Side-chain substitutions in an antibody against a SnoaL-like protein

The surface that this antibody Fv covered on its target, a SnoaL-like protein from Bradyrhizobium, was built largely from beta strands. It mixed nonpolar side chains with acidic and basic ones, and it offered backbone groups for hydrogen bonding. The structures and binding effects described here were all computed rather than measured, and they may be mistaken.

Target sequence: MRTLISSASHTAIIALTALVSAAFAQAAGGRGSLVDARAIVAAELAGEKALGPCRIDGEAWMTYPVPADLARKYLGRRTGASPAPPPASPRATIDPRGARPEIFCSNAEHRGRRDAAITALGPGERTTQISLGYTFPAFDAAGRTAIVIVEHDVGTWRREDDGSRVRTSGEMFGAAHVYKKRGRRWTLVADDEVYSGLY

Starting design: VH: EVQLVQSGAEVKKPGSSVKVSCKASGYTDTTDPVSWVRQAPGQGLEWMGEIDLIDDTTYYAQKFQGRVTITADESTSTAYMELSSLRSEDTAVYYCARGRKTHKALEYWGQGTLVTVSS VL: NFMLTQPHSVSESPGKTVTISCTRSSGSIDNYSFQWYQQRPGSAPTTVIYRYVIRSSGVPDRFSGSIDSSSNSASLTISGLKTEDEADYYCQSNEGSSSNAVFGGGTKLTVL

Computed backbone of the complex, before any changes:
């Protein structure tokens, strides 16, 4: 198994990520850097209207592959296959100075806050939970074009008249955001829906 | 952080034209669409059209087709809406608004520009 | 071409819950996103909800969106009403396959 999902796996992934950062950039044909990745995710956050407390997993990137047609059009035929872990965690990339610690929650913290909010519902009340997921930027060979997949997952729960608590409405959608480098800045040049679903 | 700043109020005569500007500031290196929405005194919001800066495609509400022209100057981060053949019922506050295409929403709004059409 | 129908006004007491409906006249709600905006007197609108259910940044969690495909409608629910919630509320959806927007007529919320 190439990837482990455990406490030991997170420690090994962090150490291996430092070694794999240079290899990943070379293997993917991209010349992007962590500096470029940070600039791109800063642009993502500046445009993110769903940003808020406890909405981003600071430890795990989303691993959704870039759609083949977008990889061909913008990245020069690199498919969406994910060969190696990113060189830094979402927290270390998105908020390297720790200026916004409140936006991050582990999956367990998010579930705990959701469960507490659902439990606290009075008659006819609702609670809505929002999760944001990002892929690490995928670069073209020149390091001048990048794609990020952004997922929004939103669910609403309600307390029924009989006292039960049910999920009533929700949407999950993924968007591909294509960025091109202009000087030292990264500009959004495409915003395509990749998938969506109602609950 | 993103701000949309519109040009000032105008008083116009019937039959003339008005051109309202909308300048984006803050993080302006984006191609998110710019929409125009108006609101007559005491009335609701009415969508007029938009320009998608990714491919420069414009869309106009049928009511305004032929009278409205929406343009953008990406070098100055400014969009424009021109409404011609003005009538008294065109008296309204005109808003520009902007948002990510996949969000389907007008997420940032300008302060509004009052256009008064009177004889 | 379609219309969005909202009640002209709703009112409720502080601390209570109100629901504002928005019915789409044609085209399935499942295929066209719904948004909600708040407008206080003398101010530009602000986004409350986008893509049916997603709360915009800074909007209190007592605001929620929902849909009902059988009635082809969306709803904005505000719980724990506060006097500061008194405003006009607009729903918005899209026309055809393009991104052209259509607004509902607006609902005046009074908090008594």
């Amino acid at each position: 198994m190439r990837t482990l999902i455990s406490s030991a796996s997170h420690t090994a992934i962090i150490a291996l990520t430092a070694l794999v950062s240079a290899a990943f950039a070379q293997a993917a044909g991209g010349r992007g850097s962590l500096v470029d990745a940070r600039a791109i995710v800063a642009a993502e956050l500046a445009g993110e209207k769903a940003l808020g407390p406890c909405r981003i997993d600071g430890e795990a990137w989303m691993t959704y592959p870039v759609p083949a047609d977008l990889a061909r059009k913008y990245l020069g035929r690199r498919t969406g296959a994910s060969p190696a872990p990113p060189p830094a965690s979402p927290r270390a990339t998105i908020d390297p100075r720790g200026a916004r610690p409140e936006i991050f929650c582990s999956n367990a913290e998010h579930r705990g806050r959701r469960d507490a909010a659902i439990t606290a519902l009075g008659p006819g009340e609702r609670t809505t939970q929002i999760s944001l997921g990002y892929t690490f930027p995928a670069f073209d060979a020149a390091g001048r074009t990048a794609i990020v997949i952004v997922e929004h997952d939103v669910g609403t729960w309600r307390r029924e008249d009989d006292g039960s608590r049910v999920r009533t409405s929700g949407e999950m959608f993924g968007a591909a955001h294509v960025y091109k480098k202009r000087g030292r800045r990264w500009t959004l040049v495409a915003d395509d829906e990749v998938y969506s679903g109602l609950y | 952080e993103v701000q949309l700043v519109q040009s000032g109020a105008e008083v116009k005569k019937p039959g003339s034209s008005v051109k309202v500007s909308c300048k984006a500031s803050g993080y302006t290196d984006t191609t998110d669409p710019v929409s125009w929405v108006r609101q007559a005194p005491g009335q609701g919001l009415e969508w007029m059209g938009e320009i998608d800066l990714i491919d420069d495609t414009t869309y106009y509400a049928q009511k305004f087709q032929g009278r409205v022209t929406i343009t953008a100057d990406e070098s100055t981060s400014t969009a424009y809406m021109e409404l011609s053949s003005l009538r008294s019922e065109d008296t309204a506050v005109y808003y520009c608004a902007r948002g990510r295409k996949t969000h389907k929403a007008l997420e940032y709004w300008g302060q509004g520009t009052l256009v008064t059409v009177s004889s | 071409n379609f219309m969005l129908t909202q009640p002209h006004s709703v009112s409720e007491s502080p601390g209570k819950t109100v629901t504002i409906s928005c019915t789409r006249s044609s085209g399935s709600i499942d295929n066209y996103s719904f948004q909600w905006y708040q407008q206080r007197p003398g101010s530009a609108p602000t986004t409350v909800i986008y893509r049916y259910v997603i709360r915009s940044s800074g909007v209190p969690d007592r605001f929620s969106g929902s849909i009902d495909s059988s009635s082809n409608s969306a709803s904005l629910t505000i719980s724990g009403l506060k006097t500061e919630d008194e405003a006009d509320y607009y729903c918005q959806s899209n026309e055809g396959s393009s991104s052209n927007a259509v607004f509902g007529g607006g609902t005046k919320l009074t908090v008594l």

Binder residues carry the prefix H: for the heavy chain or L: for the light chain, and are numbered sequentially along each chain rather than by an antibody scheme. Residues without a prefix belong to the target. Each design was made from, and compared with, the best one so far, called the reference. The starting design was the first reference.

The first design carried H:Thr102 to Ser and L:Tyr52 to Asn, and it was predicted to underperform the reference in binding the target. H:Thr102, in CDR-H3, had hydrogen bonded to Asp191 and lain against Ala175, Asp192 and Glu193. L:Tyr52, in CDR-L2, had rested on Glu171 and Leu198. Both replacements were smaller, so lost packing was a plausible cause, but the complex could not be modelled reliably and the two effects could not be separated. Neither substitution was kept.

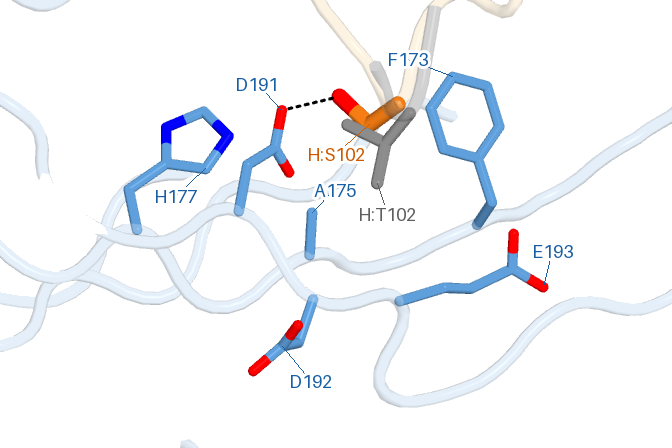
H:Thr102 to Ser near Ala175, Asp191, Asp192 and Glu193, with the old side chain in gray, the new one in orange and target residues in blue. Here and below, any dashes link polar atoms that lie close in one sampled model; the text goes by what most predictions agree on, which may be fewer bonds.

The next substitutions were L:Arg51 to Ile and L:Ser57 to Met, and their computed standing was below the reference. In CDR-L2, L:Arg51 had formed salt bridges with Glu171 and Glu193 while leaning on Phe173, and L:Ser57 had hydrogen bonded to the backbone of Lys49 and Leu51. No dependable pose emerged. Isoleucine cannot pair with a carboxylate, which suggested one cause, although the methionine may also have contributed.

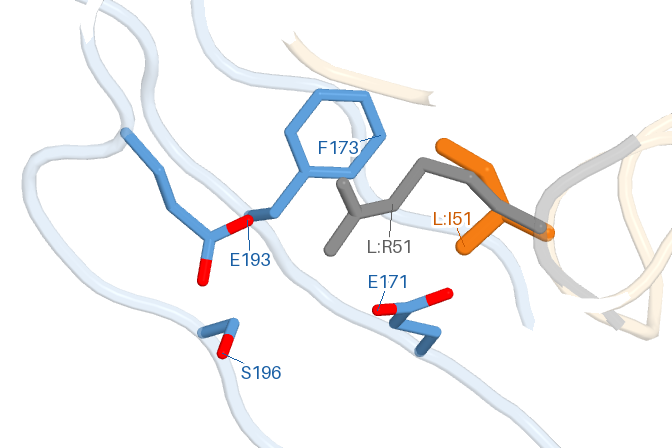
L:Arg51 to Ile, laid onto the reference pose beside Glu171, Phe173 and Glu193.

When L:Asp30 was changed to Gly, predicted binding went down. This CDR-L1 aspartate had touched Leu198. Glycine has no side chain to offer the leucine and also makes a loop more flexible. Either effect could have mattered, but the placement of the variant was too uncertain to tell.

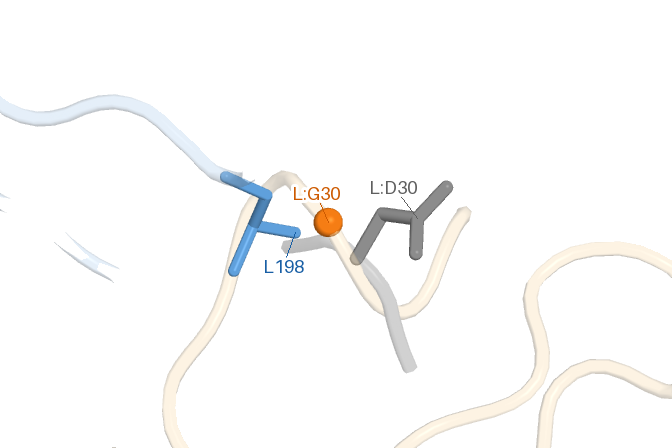
L:Asp30 to Gly, with the target's Leu198.

Introduced alone, L:Tyr52 to Phe impaired modelled binding. Phenylalanine retained the ring of the tyrosine that had met Glu171 and Leu198, and lacked only its hydroxyl. A polar tip may suit a position beside a glutamate, but the old contacts included no hydrogen bond from it and the new ones were unresolved, so they did not explain the loss.

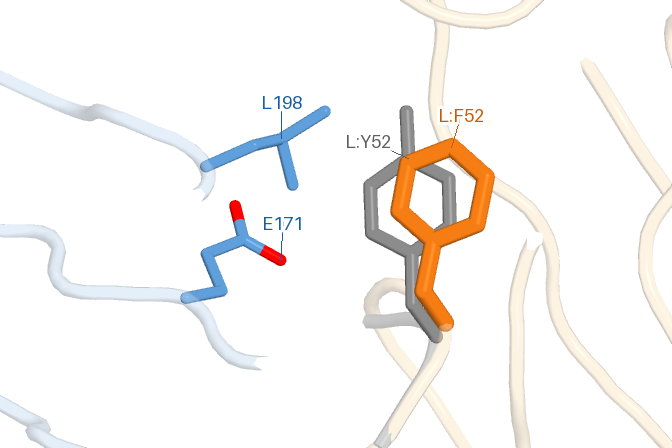
L:Tyr52 to Phe next to Glu171 and Leu198.

With L:Arg51 to Lys introduced, the predicted affinity fell. The positive charge was preserved, so charge alone appeared insufficient here. Arginine reaches farther than lysine, and its flat guanidinium group can share hydrogen bonds between carboxylates while lying against an aromatic ring. That shape probably suited Glu171, Glu193 and Phe173, though there was no trustworthy lysine complex for comparison.

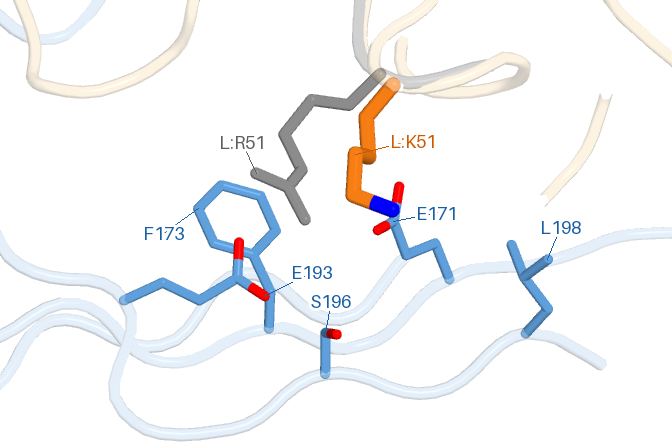
L:Arg51 to Lys, overlaid on the reference pose with Glu171, Phe173, Glu193 and Leu198.

A design carrying H:Glu107 to Arg and L:Arg55 to Asp was predicted to bind less well than the reference. H:Glu107 had lain against Lys49, and L:Arg55 had sat close to the target's own Arg55. The light-chain reversal might have relieved a repulsion, while the heavy-chain reversal might have created another beside the lysine. The pair yielded no reliable structure, and neither could be judged separately.

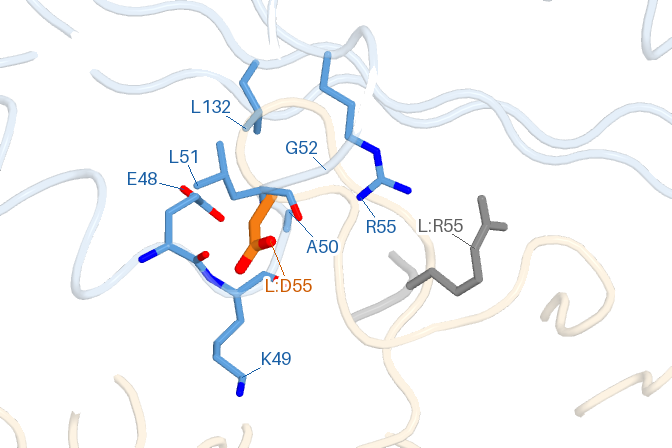
L:Arg55 to Asp, placed on the reference pose near the target's Glu48, Lys49 and Arg55.

The single substitution L:Arg51 to Glu ranked below the reference in predicted binding. It put a negative side chain where arginine had bridged Glu171 and Glu193. The binding geometry remained uncertain, but an exchange of attraction for repulsion was the natural inference.

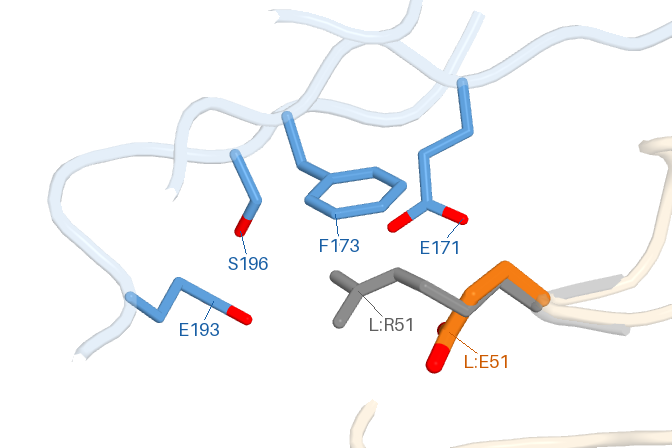
L:Arg51 to Glu, superimposed on the reference pose among Glu171, Phe173, Glu193 and Ser196.

When H:Lys101 to Tyr and L:Ile54 to Met were made together, computed binding went down. H:Lys101 had bonded to Asp191 through its backbone, which tyrosine could in principle also do. L:Ile54 had nestled against His152, Val154 and Phe173, where a flexible methionine might fit less snugly than a branched isoleucine. Without a settled pose or separate variants, the cause stayed open.

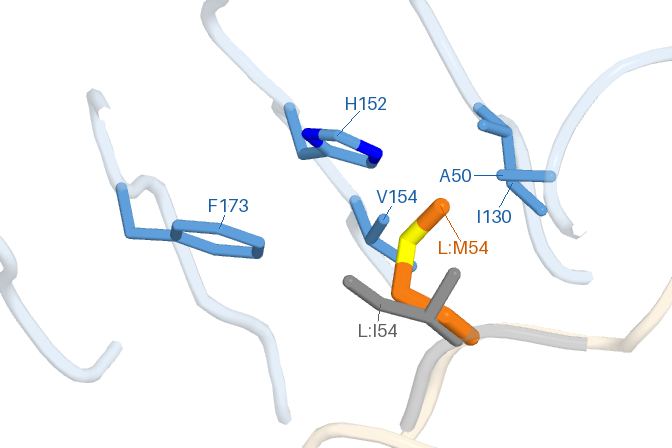
L:Ile54 to Met, laid onto the reference pose by Ile130, His152, Val154 and Phe173.

Introduced as a pair, H:Arg100 to Glu and L:Ser57 to Ala weakened predicted binding. H:Arg100 had contacted Gly47 and Leu188 in a neighbourhood that included Glu44, Glu48 and Asp191, which might repel a glutamate. Alanine removed the serine hydroxyl that had bonded to the backbone of Leu51. Either loss was plausible, and the variant could not be placed with confidence. The starting design remained the reference.

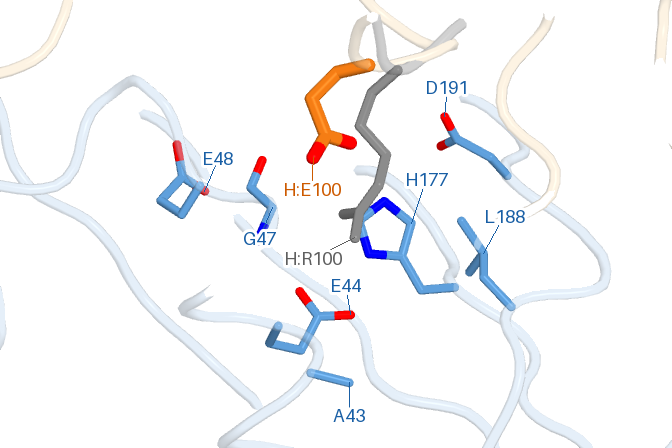
H:Arg100 to Glu, overlaid on the reference pose near Glu44, Gly47, Glu48, Leu188 and Asp191.

With H:Ile54 to Tyr and H:Lys104 to His introduced, the predicted affinity rose. In CDR-H2, H:Ile54 had touched Val189 and Ala190; the tyrosine kept Ala190 and reached Tyr74 on a target helix. H:Lys104 had only grazed Glu193, whereas the histidine hydrogen bonded to it. Elsewhere, H:Thr31 moved its hydrogen bond from the backbone of Leu188 to that of Val189, and the light chain lost packing against Lys49 and His152. Aromatic packing and the histidine's bond could each have helped. Both substitutions were carried forward in the new reference.

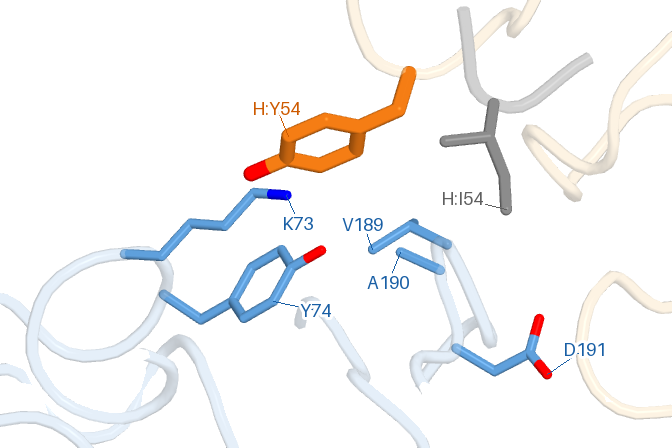
H:Ile54 to Tyr beside Lys73, Tyr74, Val189 and Ala190.

The following design carried H:Thr30 to Ile and L:Arg51 to Tyr, and it was predicted to underperform the reference by a wide margin. H:Thr30 had made only glancing contact with Leu188, while L:Arg51 had held the salt bridges to Glu171 and Glu193. No credible pose was obtained. A neutral tyrosine could not replace those bridges, an explanation consistent with the other variants at this position, although a cost from the isoleucine could not be excluded.

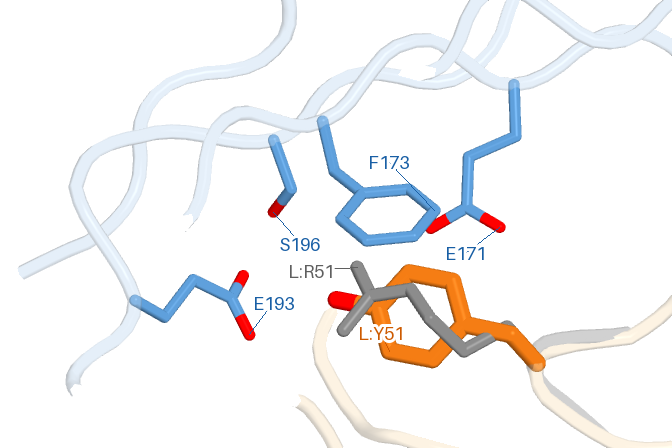
L:Arg51 to Tyr, set onto the reference pose with Glu171, Phe173 and Glu193.

The substitution H:Asp29 to Tyr stood above the reference in computed binding. In CDR-H1, the aspartate had formed a salt bridge with Arg185 and touched Thr187. The tyrosine gave these up and settled against Leu188. Meanwhile H:Arg100 gained a hydrogen bond to His177 and a salt bridge with Asp191, and H:Lys101 came near the like charge of Lys73. Exposed salt bridges often contribute little because water competes for both partners, so the nonpolar contact or the CDR-H3 adjustment may have outweighed the loss. This design became the reference.

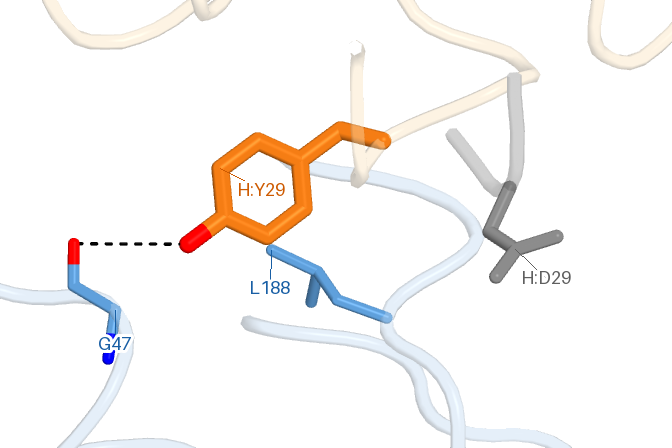
H:Asp29 to Tyr near Gly47 and Leu188, with the previous binder laid onto the new pose.

When H:Tyr54 to Asn and L:Asp30 to Ile were made, predicted binding dropped sharply. In the reference, H:Tyr54 had lain against Lys73, Tyr74 and Ala190, but the short, polar asparagine merely brushed Tyr74, Val189 and Ala190. H:Thr102 also lost its backbone hydrogen bond to Asp191. L:Ile30 touched Leu198 just as the aspartate had. The contacts therefore pointed toward the missing ring, although this pair alone could not establish that.

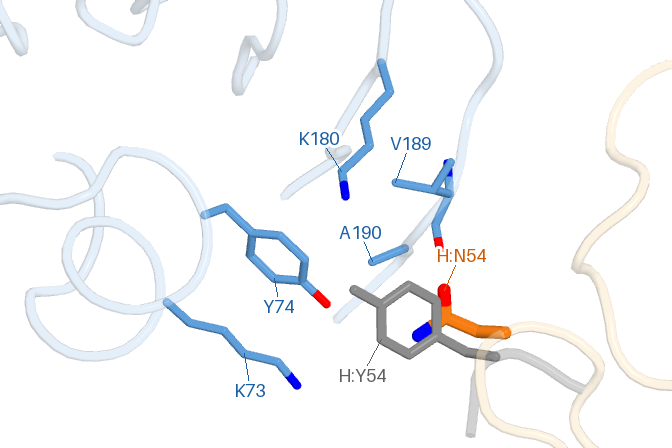
H:Tyr54 to Asn among Lys73, Tyr74, Val189 and Ala190.

Introduced together, H:Thr31 to Val and H:Thr102 to Ser improved predicted binding. Valine resembles threonine in shape but has a methyl in place of the hydroxyl. Where H:Thr31 had bonded to the backbone of Val189 through its side chain, H:Val31 did so through its own backbone and packed against Leu188 and Val189. H:Thr30 also gained a bond to that backbone, and H:Thr28 met Thr187 and Val189.

H:Ser102 kept the hydrogen bonds to Asp191 and the packing against Ala175 and Glu193, but no longer packed against Asp191 or Asp192. H:Tyr29 lost its contact with Leu188, and H:Arg100 lost its bond to His177 and its salt bridge. A closer fit of CDR-H1 along the target strand may have paid for these losses, but neither substitution was tested alone. Both passed into the new reference.

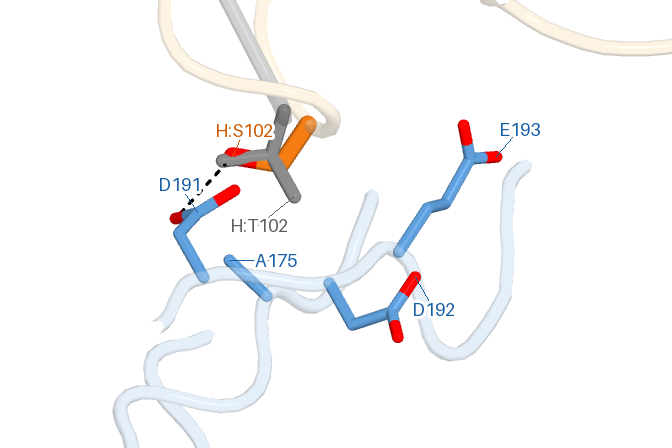
H:Thr102 to Ser with Ala175, Asp191, Asp192 and Glu193.

With H:Tyr54 to Asn introduced by itself, the modelled affinity fell steeply. Packing against Tyr74 and Ala190 disappeared, leaving only a faint touch on Val189. The binder shifted, and H:Thr30 and H:Val31 lost their hydrogen bonds to the Val189 backbone. New CDR-H3 contacts with Leu188 and Lys49 evidently did not compensate. This design isolated the substitution, and suggested that the ring also helped to hold the neighbouring loop against its strand.

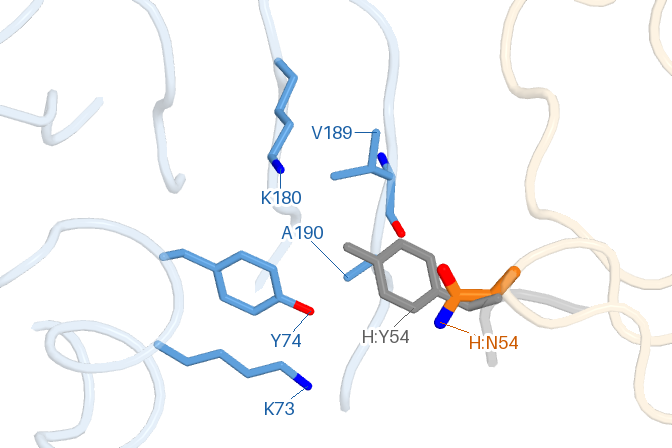
H:Tyr54 to Asn near Tyr74, Lys180, Val189 and Ala190.

A design carrying H:Asp55 to Tyr was predicted to fall far short of the reference in binding. This CDR-H2 aspartate had formed a salt bridge with Lys73, on the helix that H:Tyr54 contacted. Tyrosine removed the charge and added bulk. The complex could not be modelled with confidence, but the lost charge pair was a likely cause.

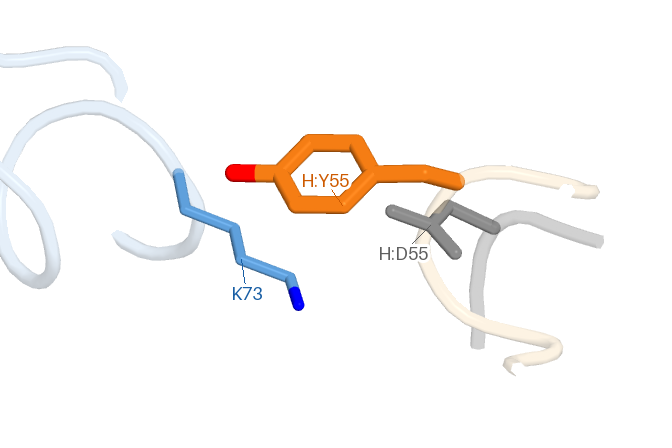
H:Asp55 to Tyr, laid onto the reference pose beside Lys73.

The substitutions H:Asp55 to Asn and L:Ile54 to Tyr ranked far below the reference in predicted binding. Asparagine, similar in size to aspartate but neutral, lost the salt bridge to Lys73 and found no stable partner. L:Tyr54 kept the isoleucine's contacts with Ile130, Val154 and Phe173, and added packing and a hydrogen bond with His152. However, the binder moved, and CDR-H1 lost part of its hold on Leu188 and Val189. A need for negative charge at H:55 would fit both variants tried there, although the larger light-chain residue might also have displaced the binder. Neither substitution was kept.

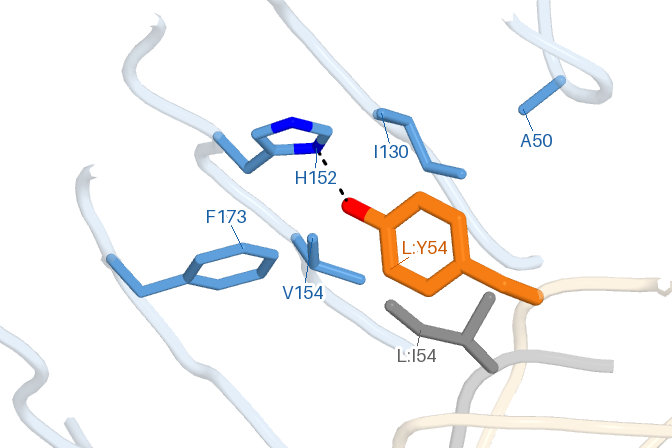
L:Ile54 to Tyr against Ile130, His152, Val154 and Phe173.

The best design overall thus combined H:Asp29 to Tyr, H:Thr31 to Val, H:Ile54 to Tyr, H:Thr102 to Ser and H:Lys104 to His with an unchanged light chain. It was predicted to bind far better than the starting design, and its interface was modelled with confidence.

Final design: VH: EVQLVQSGAEVKKPGSSVKVSCKASGYTYTVDPVSWVRQAPGQGLEWMGEIDLYDDTTYYAQKFQGRVTITADESTSTAYMELSSLRSEDTAVYYCARGRKSHHALEYWGQGTLVTVSS VL: NFMLTQPHSVSESPGKTVTISCTRSSGSIDNYSFQWYQQRPGSAPTTVIYRYVIRSSGVPDRFSGSIDSSSNSASLTISGLKTEDEADYYCQSNEGSSSNAVFGGGTKLTVL

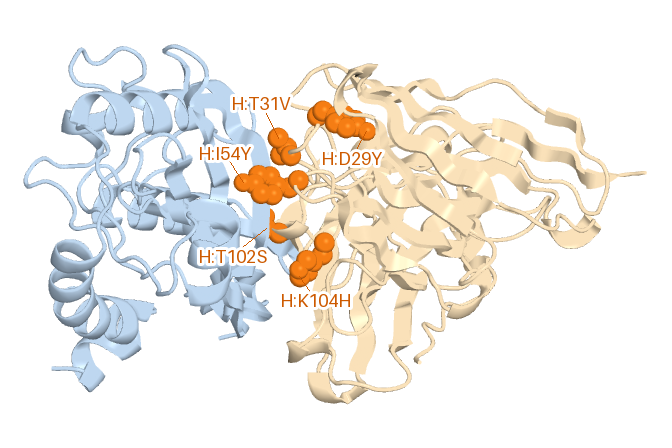
The whole final complex, with the target in pale blue, the binder in pale orange and the side chains that differ from the start as orange spheres.

Against this target, the predictions favored a heavy chain that followed the strand from Thr187 to Glu193 while also holding the nearby helix. Along the strand, they favored threonines at H:28 and H:30 and a small nonpolar valine at H:31, all gathered around Val189. They also favored a small hydroxyl side chain at H:102 for Asp191 and histidine at H:104 for Glu193, though the valine, serine and histidine each arrived with a partner substitution. Tyrosine was preferred to aspartate at H:29, even though its direct contact did not persist. At the helix, the preferred arrangement was an aromatic ring at H:54 against Tyr74 and neighbouring Ala190, with aspartates at H:52 and H:55 paired with Lys73.

On the light chain, the predictions favored arginine at L:51 between Glu171 and Glu193, tyrosine at L:52 and aspartate at L:30 against Leu198, and isoleucine at L:54 on the nonpolar patch of Ile130, Val154 and Phe173. The changes they most clearly disfavored were exchanging the H:54 ring for a short polar side chain, removing the charge at H:55, and replacing L:Arg51, even with lysine.